The target is a type II toxin-antitoxin system RelE/ParE family toxin from Mucilaginibacter terrigena.

Target sequence: MLEGKKQVDAYSIKLDKLFKESFDIIAISPEIGKPTDFPLVRIKIIRDYLIYYRTMDDAIEILTVLDSRRAPKKLDL

Starting nanobody, numbered sequentially along the chain: QVQLVESGGGLVQAGASLRLSCAASGSISDNDVYRMGWYRQAPGKQRELVAAINSDDGYTNYADSVKGRFTISRDRAKNMVYLQMNSLKPEDTAVYYCNFRWFGLLGTEDSWGQGTQVTVSS

All structures and changes in binding here are computed, not measured.

## Variant 1

Changing the binder's valine 33 to tyrosine and glycine 104 to isoleucine is expected to reduce affinity sharply. Val33 in CDR1 lies against target Lys34, Ile43 and Ile45, while Gly104 in CDR3 hydrogen bonds through its backbone to target Tyr52. Added bulk could crowd either site, though the variant has no reliable pose to confirm that.

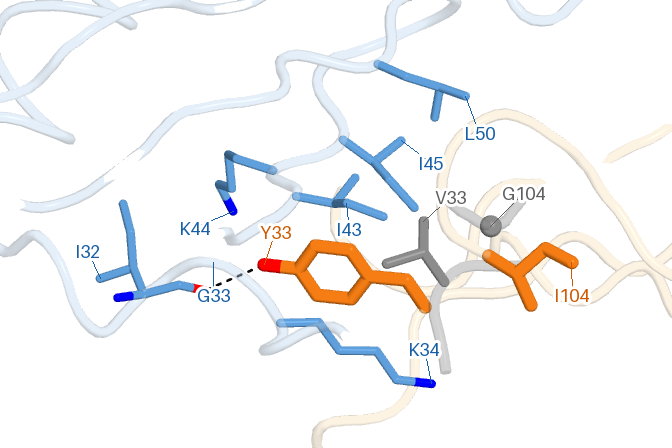
Valine 33 to tyrosine and glycine 104 to isoleucine near target Lys34, Ile43 and Ile45, with old side chains gray, new ones orange and target residues blue. Only one of the repeated predictions is pictured each time, with dashes for its possible hydrogen bonds; the text counts only contacts that most of the models share.

## Variant 2

Valine 33 to leucine, asparagine 54 to tyrosine and threonine 108 to serine together score far below the starting design. Asn54 in CDR2 touches target Ile45 and hydrogen bonds to the Arg47 backbone, and Thr108 in CDR3 rests on target Ala71 and Pro72. Serine lacks threonine's methyl group and the other replacements are larger, so the fit may suffer in several places, but the docking is uncertain.

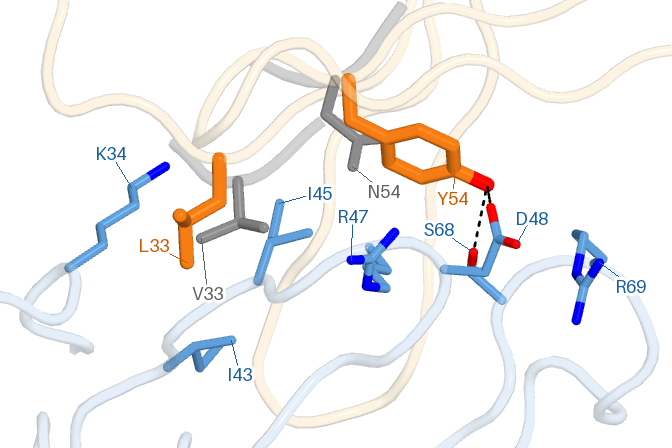
Valine 33 to leucine and asparagine 54 to tyrosine near target Ile43, Ile45 and Arg47.

## Variant 3

With aspartate 57 to glutamate, leucine 106 to phenylalanine and aspartate 110 to glutamine, predicted binding is weaker. Originally, Asp57 bonds to the target's Arg47 backbone, Leu106 pairs backbones with target Leu75, and Asp110 forms a salt bridge with target Lys73. Neutral glutamine cannot make that bridge, a possible cost, although the new contacts remain unresolved.

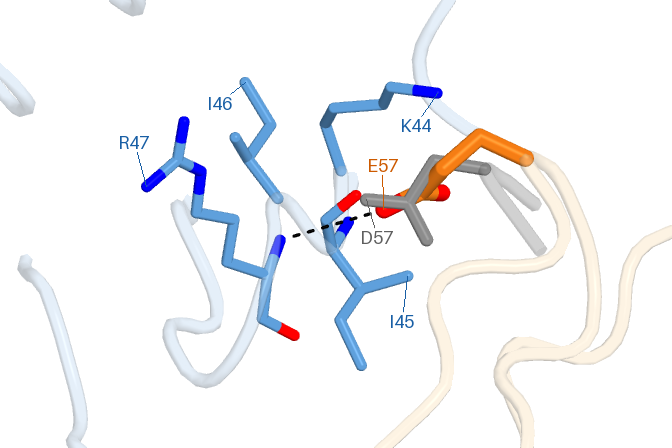
Aspartate 57 to glutamate beside target Lys44 through Arg47.

## Variant 4

Arginine 35 to lysine with asparagine 61 to tyrosine comes out ahead in the prediction. Arg35's hydrogen bond to target Ser68 gives way to lysine packing against Ile45 and Ser68. Position 61 trades a hydrogen bond with target Asp48 for contact with Arg69, which the binder's framework Leu49 now also touches, while binder Leu105 loses target Leu77.

An aromatic ring suits arginine's flat, charged end, which may explain the gain. Both substitutions carry forward into the best design so far.

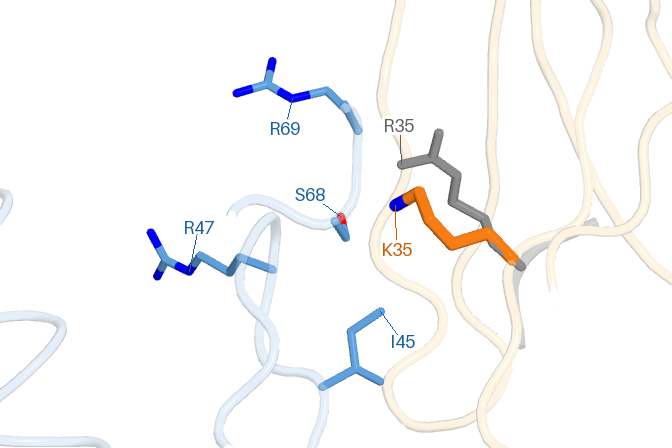
Arginine 35 to lysine near target Ile45, Ser68 and Arg69.

## Variant 5

Tyrosine 59 to aspartate plus glycine 104 to arginine is predicted to be severely damaging. Tyr59 in CDR2 leans on target Arg47, and aspartate offers an opposite charge but no ring. Arginine may also be too large at 104, near target Tyr52. No dependable complex emerges to separate these possibilities.

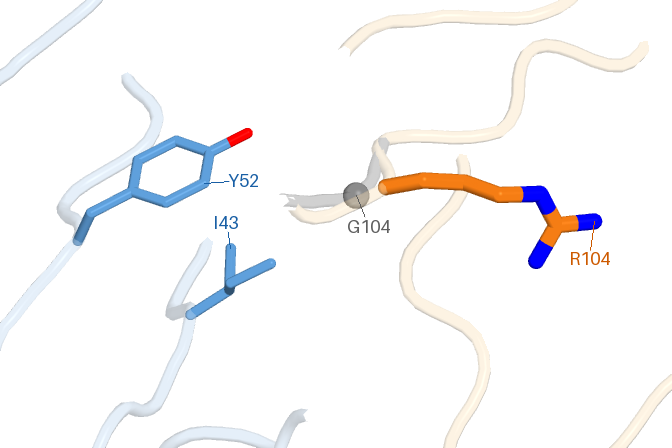
Glycine 104 to arginine near target Ile43 and Tyr52.

## Variant 6

The pairing of leucine 105 to lysine and threonine 108 to tyrosine falls far behind in the prediction, with no convincing binding mode. Leu105 sits against target Phe38, a greasy contact that may suit a charged side chain poorly. A large ring at 108 could disturb its backbone pairing with target Pro72 and Lys73.

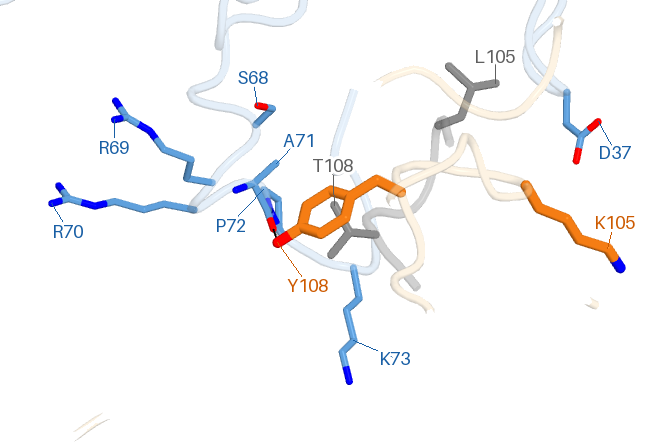
Threonine 108 to tyrosine and leucine 105 to lysine near target Asp37, Ala71, Pro72 and Lys73.

## Variant 7

Predicted binding is much weaker with lysine 35 to arginine, aspartate 56 to histidine and leucine 106 to isoleucine. Asp56 touches target Ile45 and makes a salt bridge with Lys44, which histidine cannot reproduce. Isoleucine branches close to the backbone and might strain the pairing with target Leu75. The model cannot place this variant reliably.

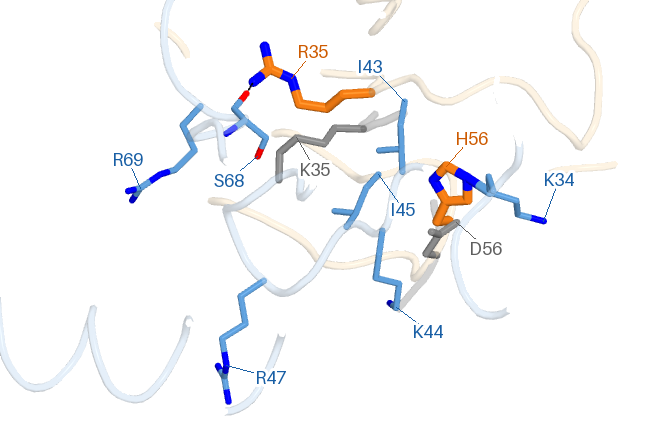
Aspartate 56 to histidine and lysine 35 to arginine near target Lys44, Ile45 and Ser68.

## Variant 8

Leucine 105 to histidine, glycine 107 to aspartate and threonine 108 to phenylalanine score well below the best design so far. Gly107 only grazes target Pro72 through Leu75, but its flexibility may help its neighbours pair with that loop. Position 105 also becomes more polar beside target Phe38. With the pose in doubt, both explanations are tentative.

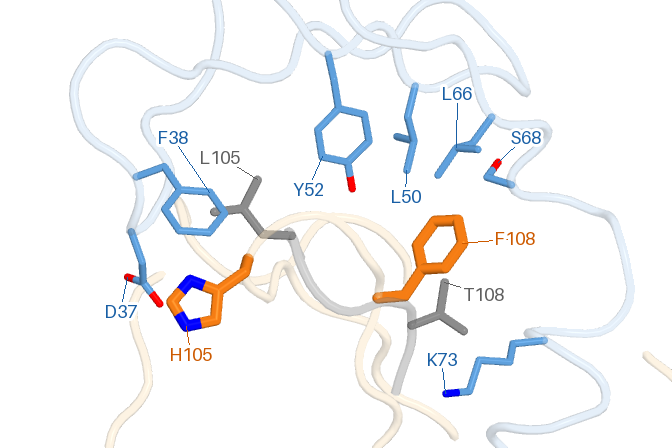
Threonine 108 to phenylalanine and leucine 105 to histidine near target Phe38, Tyr52 and Lys73.

## Variant 9

Combining phenylalanine 103 to leucine, leucine 105 to valine and threonine 108 to leucine is expected to reduce affinity greatly. Phe103 covers target Leu50, Ser68 and Ala71. The new side chains are all hydrophobic, yet no trustworthy pose results, suggesting that CDR3 needs particular shapes as well as greasiness.

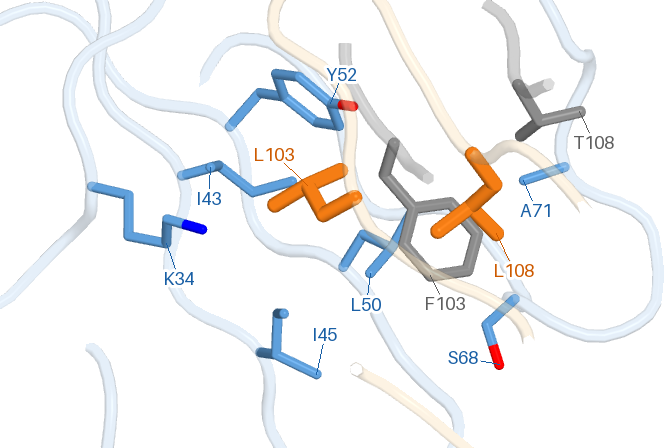
Phenylalanine 103 to leucine and threonine 108 to leucine near target Leu50, Ser68 and Ala71.

## Variant 10

A variant carrying glycine 107 to tryptophan, threonine 108 to isoleucine and aspartate 110 to tryptophan comes out far behind in the prediction. Asp110 has only slight contact with target Lys73 in the best design so far. The placement is uncertain, but bulky rings flanking position 108 could disrupt its backbone bonds to the target.

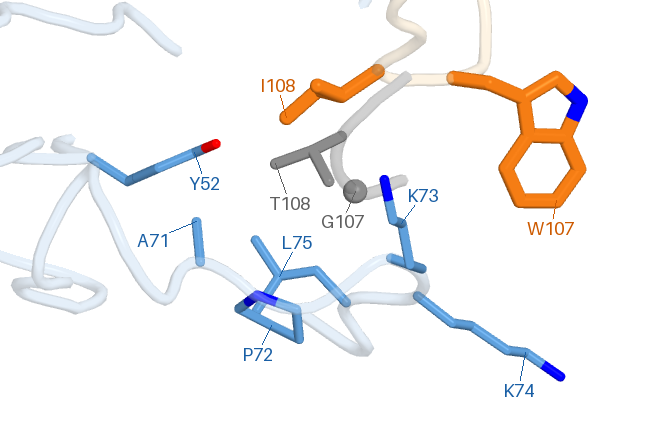
Threonine 108 to isoleucine and glycine 107 to tryptophan, laid onto the earlier design's pose, beside target Ala71 through Leu75.

## Variant 11

Asparagine 31 to valine, asparagine 54 to leucine and leucine 105 to arginine are predicted to be very damaging together. Asn31 in CDR1 touches target Pro35. Leucine at 54 has no polar group to offer the target's Arg47 backbone, and arginine brings charge toward target Phe38. Either could matter, but the modelled complex is unreliable.

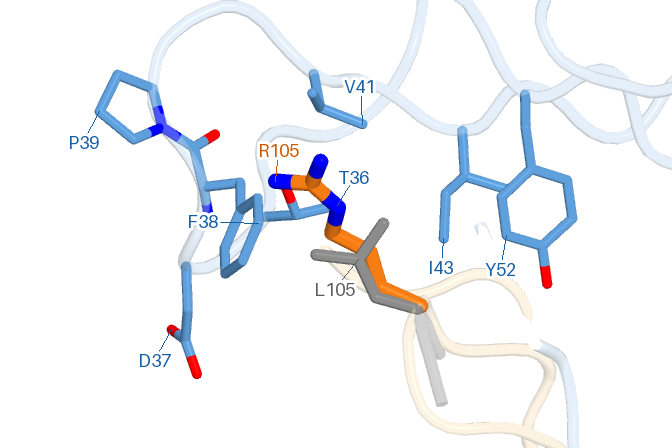
Leucine 105 to arginine, laid onto the earlier design's pose, near target Asp37, Phe38 and Tyr52.

## Variant 12

For lysine 35 to arginine, glycine 104 to tyrosine and aspartate 110 to glutamate, predicted binding is far weaker and no clear pose forms. Arg35 worked in the starting complex and glutamate keeps the charge near target Lys73, so suspicion falls on the large ring at 104, without proof.

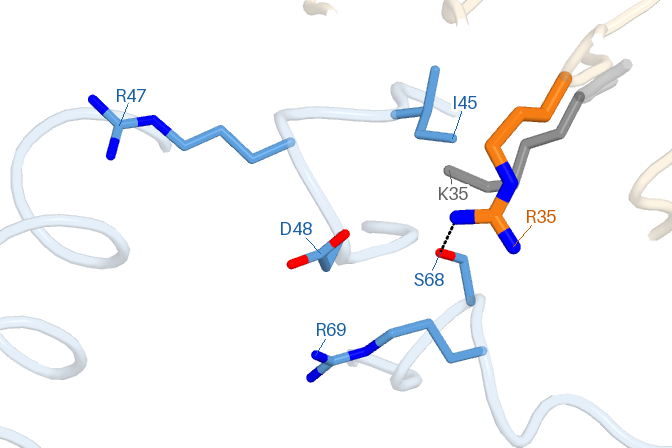
Lysine 35 to arginine near target Ile45, Ser68 and Arg69.

## Variant 13

Asparagine 54 to leucine, phenylalanine 103 to tyrosine and aspartate 110 to glutamine score far below the best design so far. Position 54 again loses its amide, and the added hydroxyl at 103 may be awkward near target Leu50. Without a settled pose, the cause stays open.

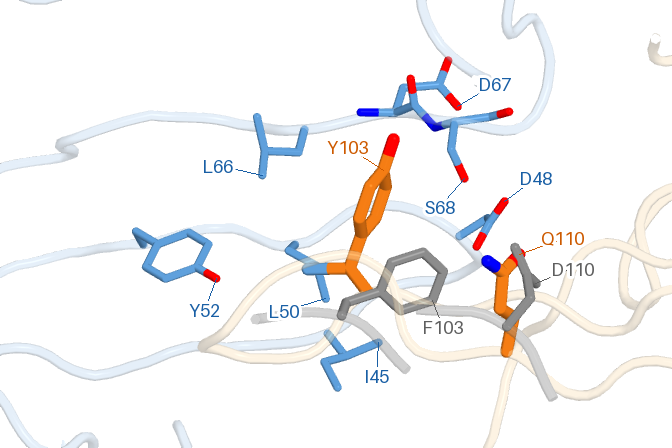
Phenylalanine 103 to tyrosine and aspartate 110 to glutamine, with target Leu50, Tyr52 and Ser68.

## Variant 14

Aspartate 30 to threonine with aspartate 57 to glycine is expected to reduce affinity substantially. Asp30 bonds to target Lys34 through its backbone, which threonine could also do, while Asp57 bonds to the target's Arg47 backbone. Glycine might loosen CDR2, but the docking is doubtful and the old contacts hardly explain so large a drop.

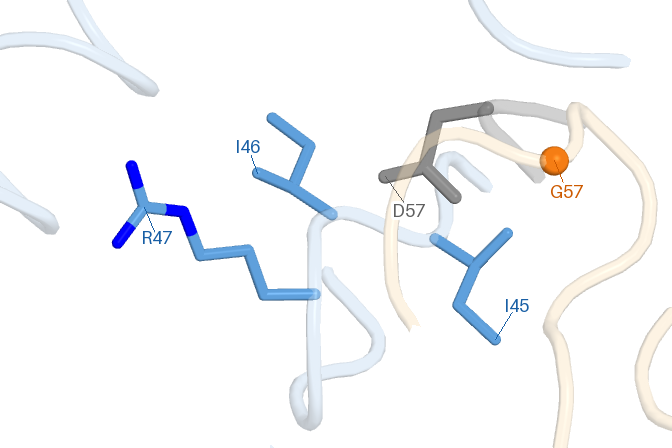
Aspartate 57 to glycine, laid onto the earlier design's pose, beside target Ile45, Ile46 and Arg47.

## Variant 15

Arginine 101 to threonine, tryptophan 102 to arginine and leucine 106 to histidine are predicted to be advantageous together. Position 101 gives up a hydrogen bond to the target's Arg69 backbone, position 102 has no persistent target contact before or after, and His106 keeps the backbone pairing with target Leu75. These contacts do not explain the gain. All three substitutions join the best design so far.

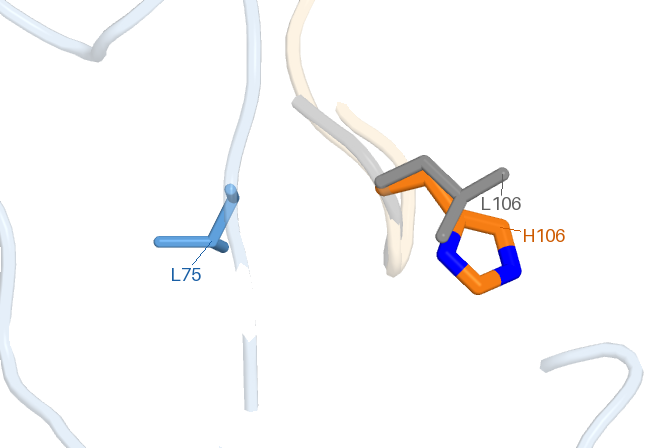
Leucine 106 to histidine beside target Leu75.

## Variant 16

Valine 33 to isoleucine with glycine 104 to methionine comes out behind in the prediction. Ile33 still touches target Lys34 and Ile45 but loses Ile43, while Met104 retains the backbone bond to target Tyr52. Even one extra carbon may spoil the fit at 33, though methionine's bulk could also be responsible.

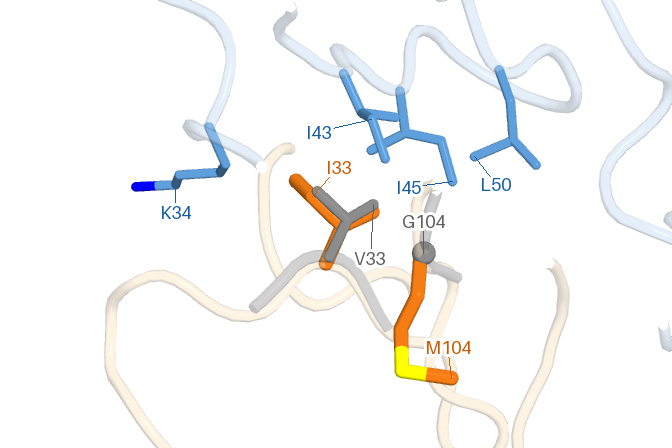
Valine 33 to isoleucine and glycine 104 to methionine near target Lys34, Ile43 and Ile45.

## Variant 17

With asparagine 54 to glutamine and tyrosine 59 to asparagine, predicted binding is much weaker. Gln54 keeps its contacts with target Ile45 and the Arg47 backbone, and Asn59 still touches Arg47, but binder Asp57 loses its bond to that backbone. The longer amide may shift CDR2, and asparagine probably covers the target arginine less well than a ring does.

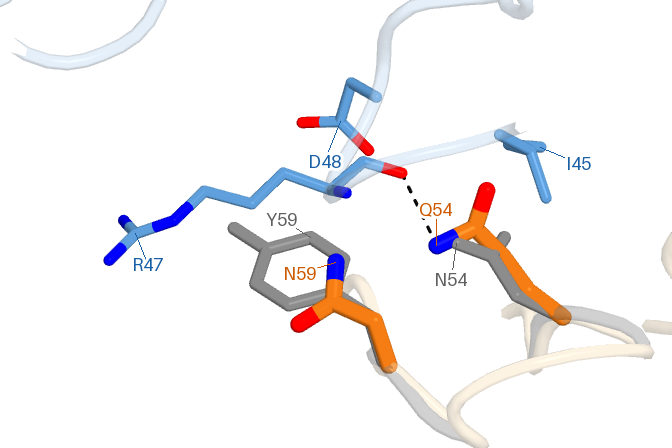
Asparagine 54 to glutamine and tyrosine 59 to asparagine near target Ile45, Arg47 and Asp48.

## Variant 18

Aspartate 57 to tyrosine plus glycine 104 to serine is expected to enhance affinity. Ser104 keeps the backbone bond to target Tyr52 and is presumably small enough to fit. Tyr57 makes no lasting target contact, but binder Asp56 takes over the bond to the Arg47 backbone and touches target Ile46, giving up its Lys44 salt bridge. Binder Tyr59 gains target Asp48, while binder Lys35 loses target Ile45.

This rearrangement around CDR2 may account for the gain, though neither substitution is tested alone. Both are kept.

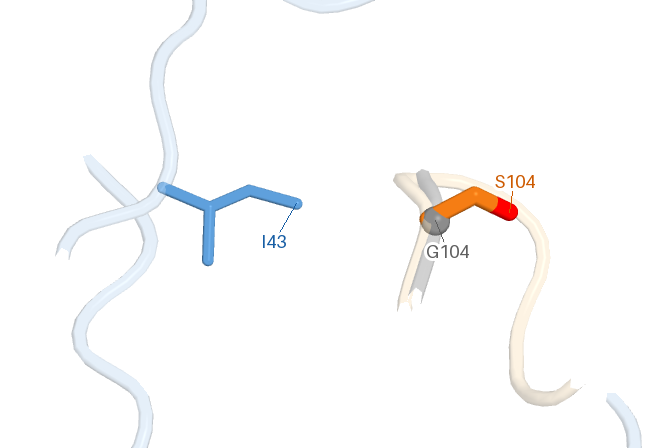
Glycine 104 to serine beside target Ile43.

## What this target wants

Variant 18, which includes the substitutions from variants 4 and 15, is the best overall. It scores far above the start and has a confidently predicted interface.

Final sequence: QVQLVESGGGLVQAGASLRLSCAASGSISDNDVYKMGWYRQAPGKQRELVAAINSDYGYTYYADSVKGRFTISRDRAKNMVYLQMNSLKPEDTAVYYCNFTRFSLHGTEDSWGQGTQVTVSS

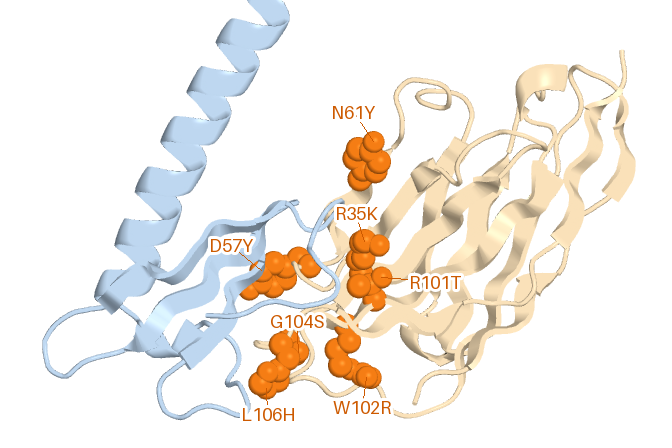
The final complex, with the target pale blue, the binder pale orange and side chains that differ from the start as orange spheres.

In CDR3, the predictions favor Phe103 against target Leu50, Ser68 and Ala71, a small residue at 104 beside target Tyr52, and hydrophobic Leu105 against target Thr36, Phe38 and Leu77. His106 and Thr108 pair backbones with the target's Pro72 to Leu75 loop. In the final model, His106 also hydrogen bonds to target Asp37, and acidic Asp110 forms a salt bridge with target Lys73.

Elsewhere, they favor compact Val33 on target Ile43 and Ile45, short polar Asn54 and Asp56 at the target's Arg47 backbone, and tyrosines at 59 and 61 against target Arg47 and Arg69.

They disfavor larger residues at 33 and 54, bulk at 104 and 107, charged or polar residues at 105, and replacing Thr108. Since every variant combines substitutions, these preferences remain inferences.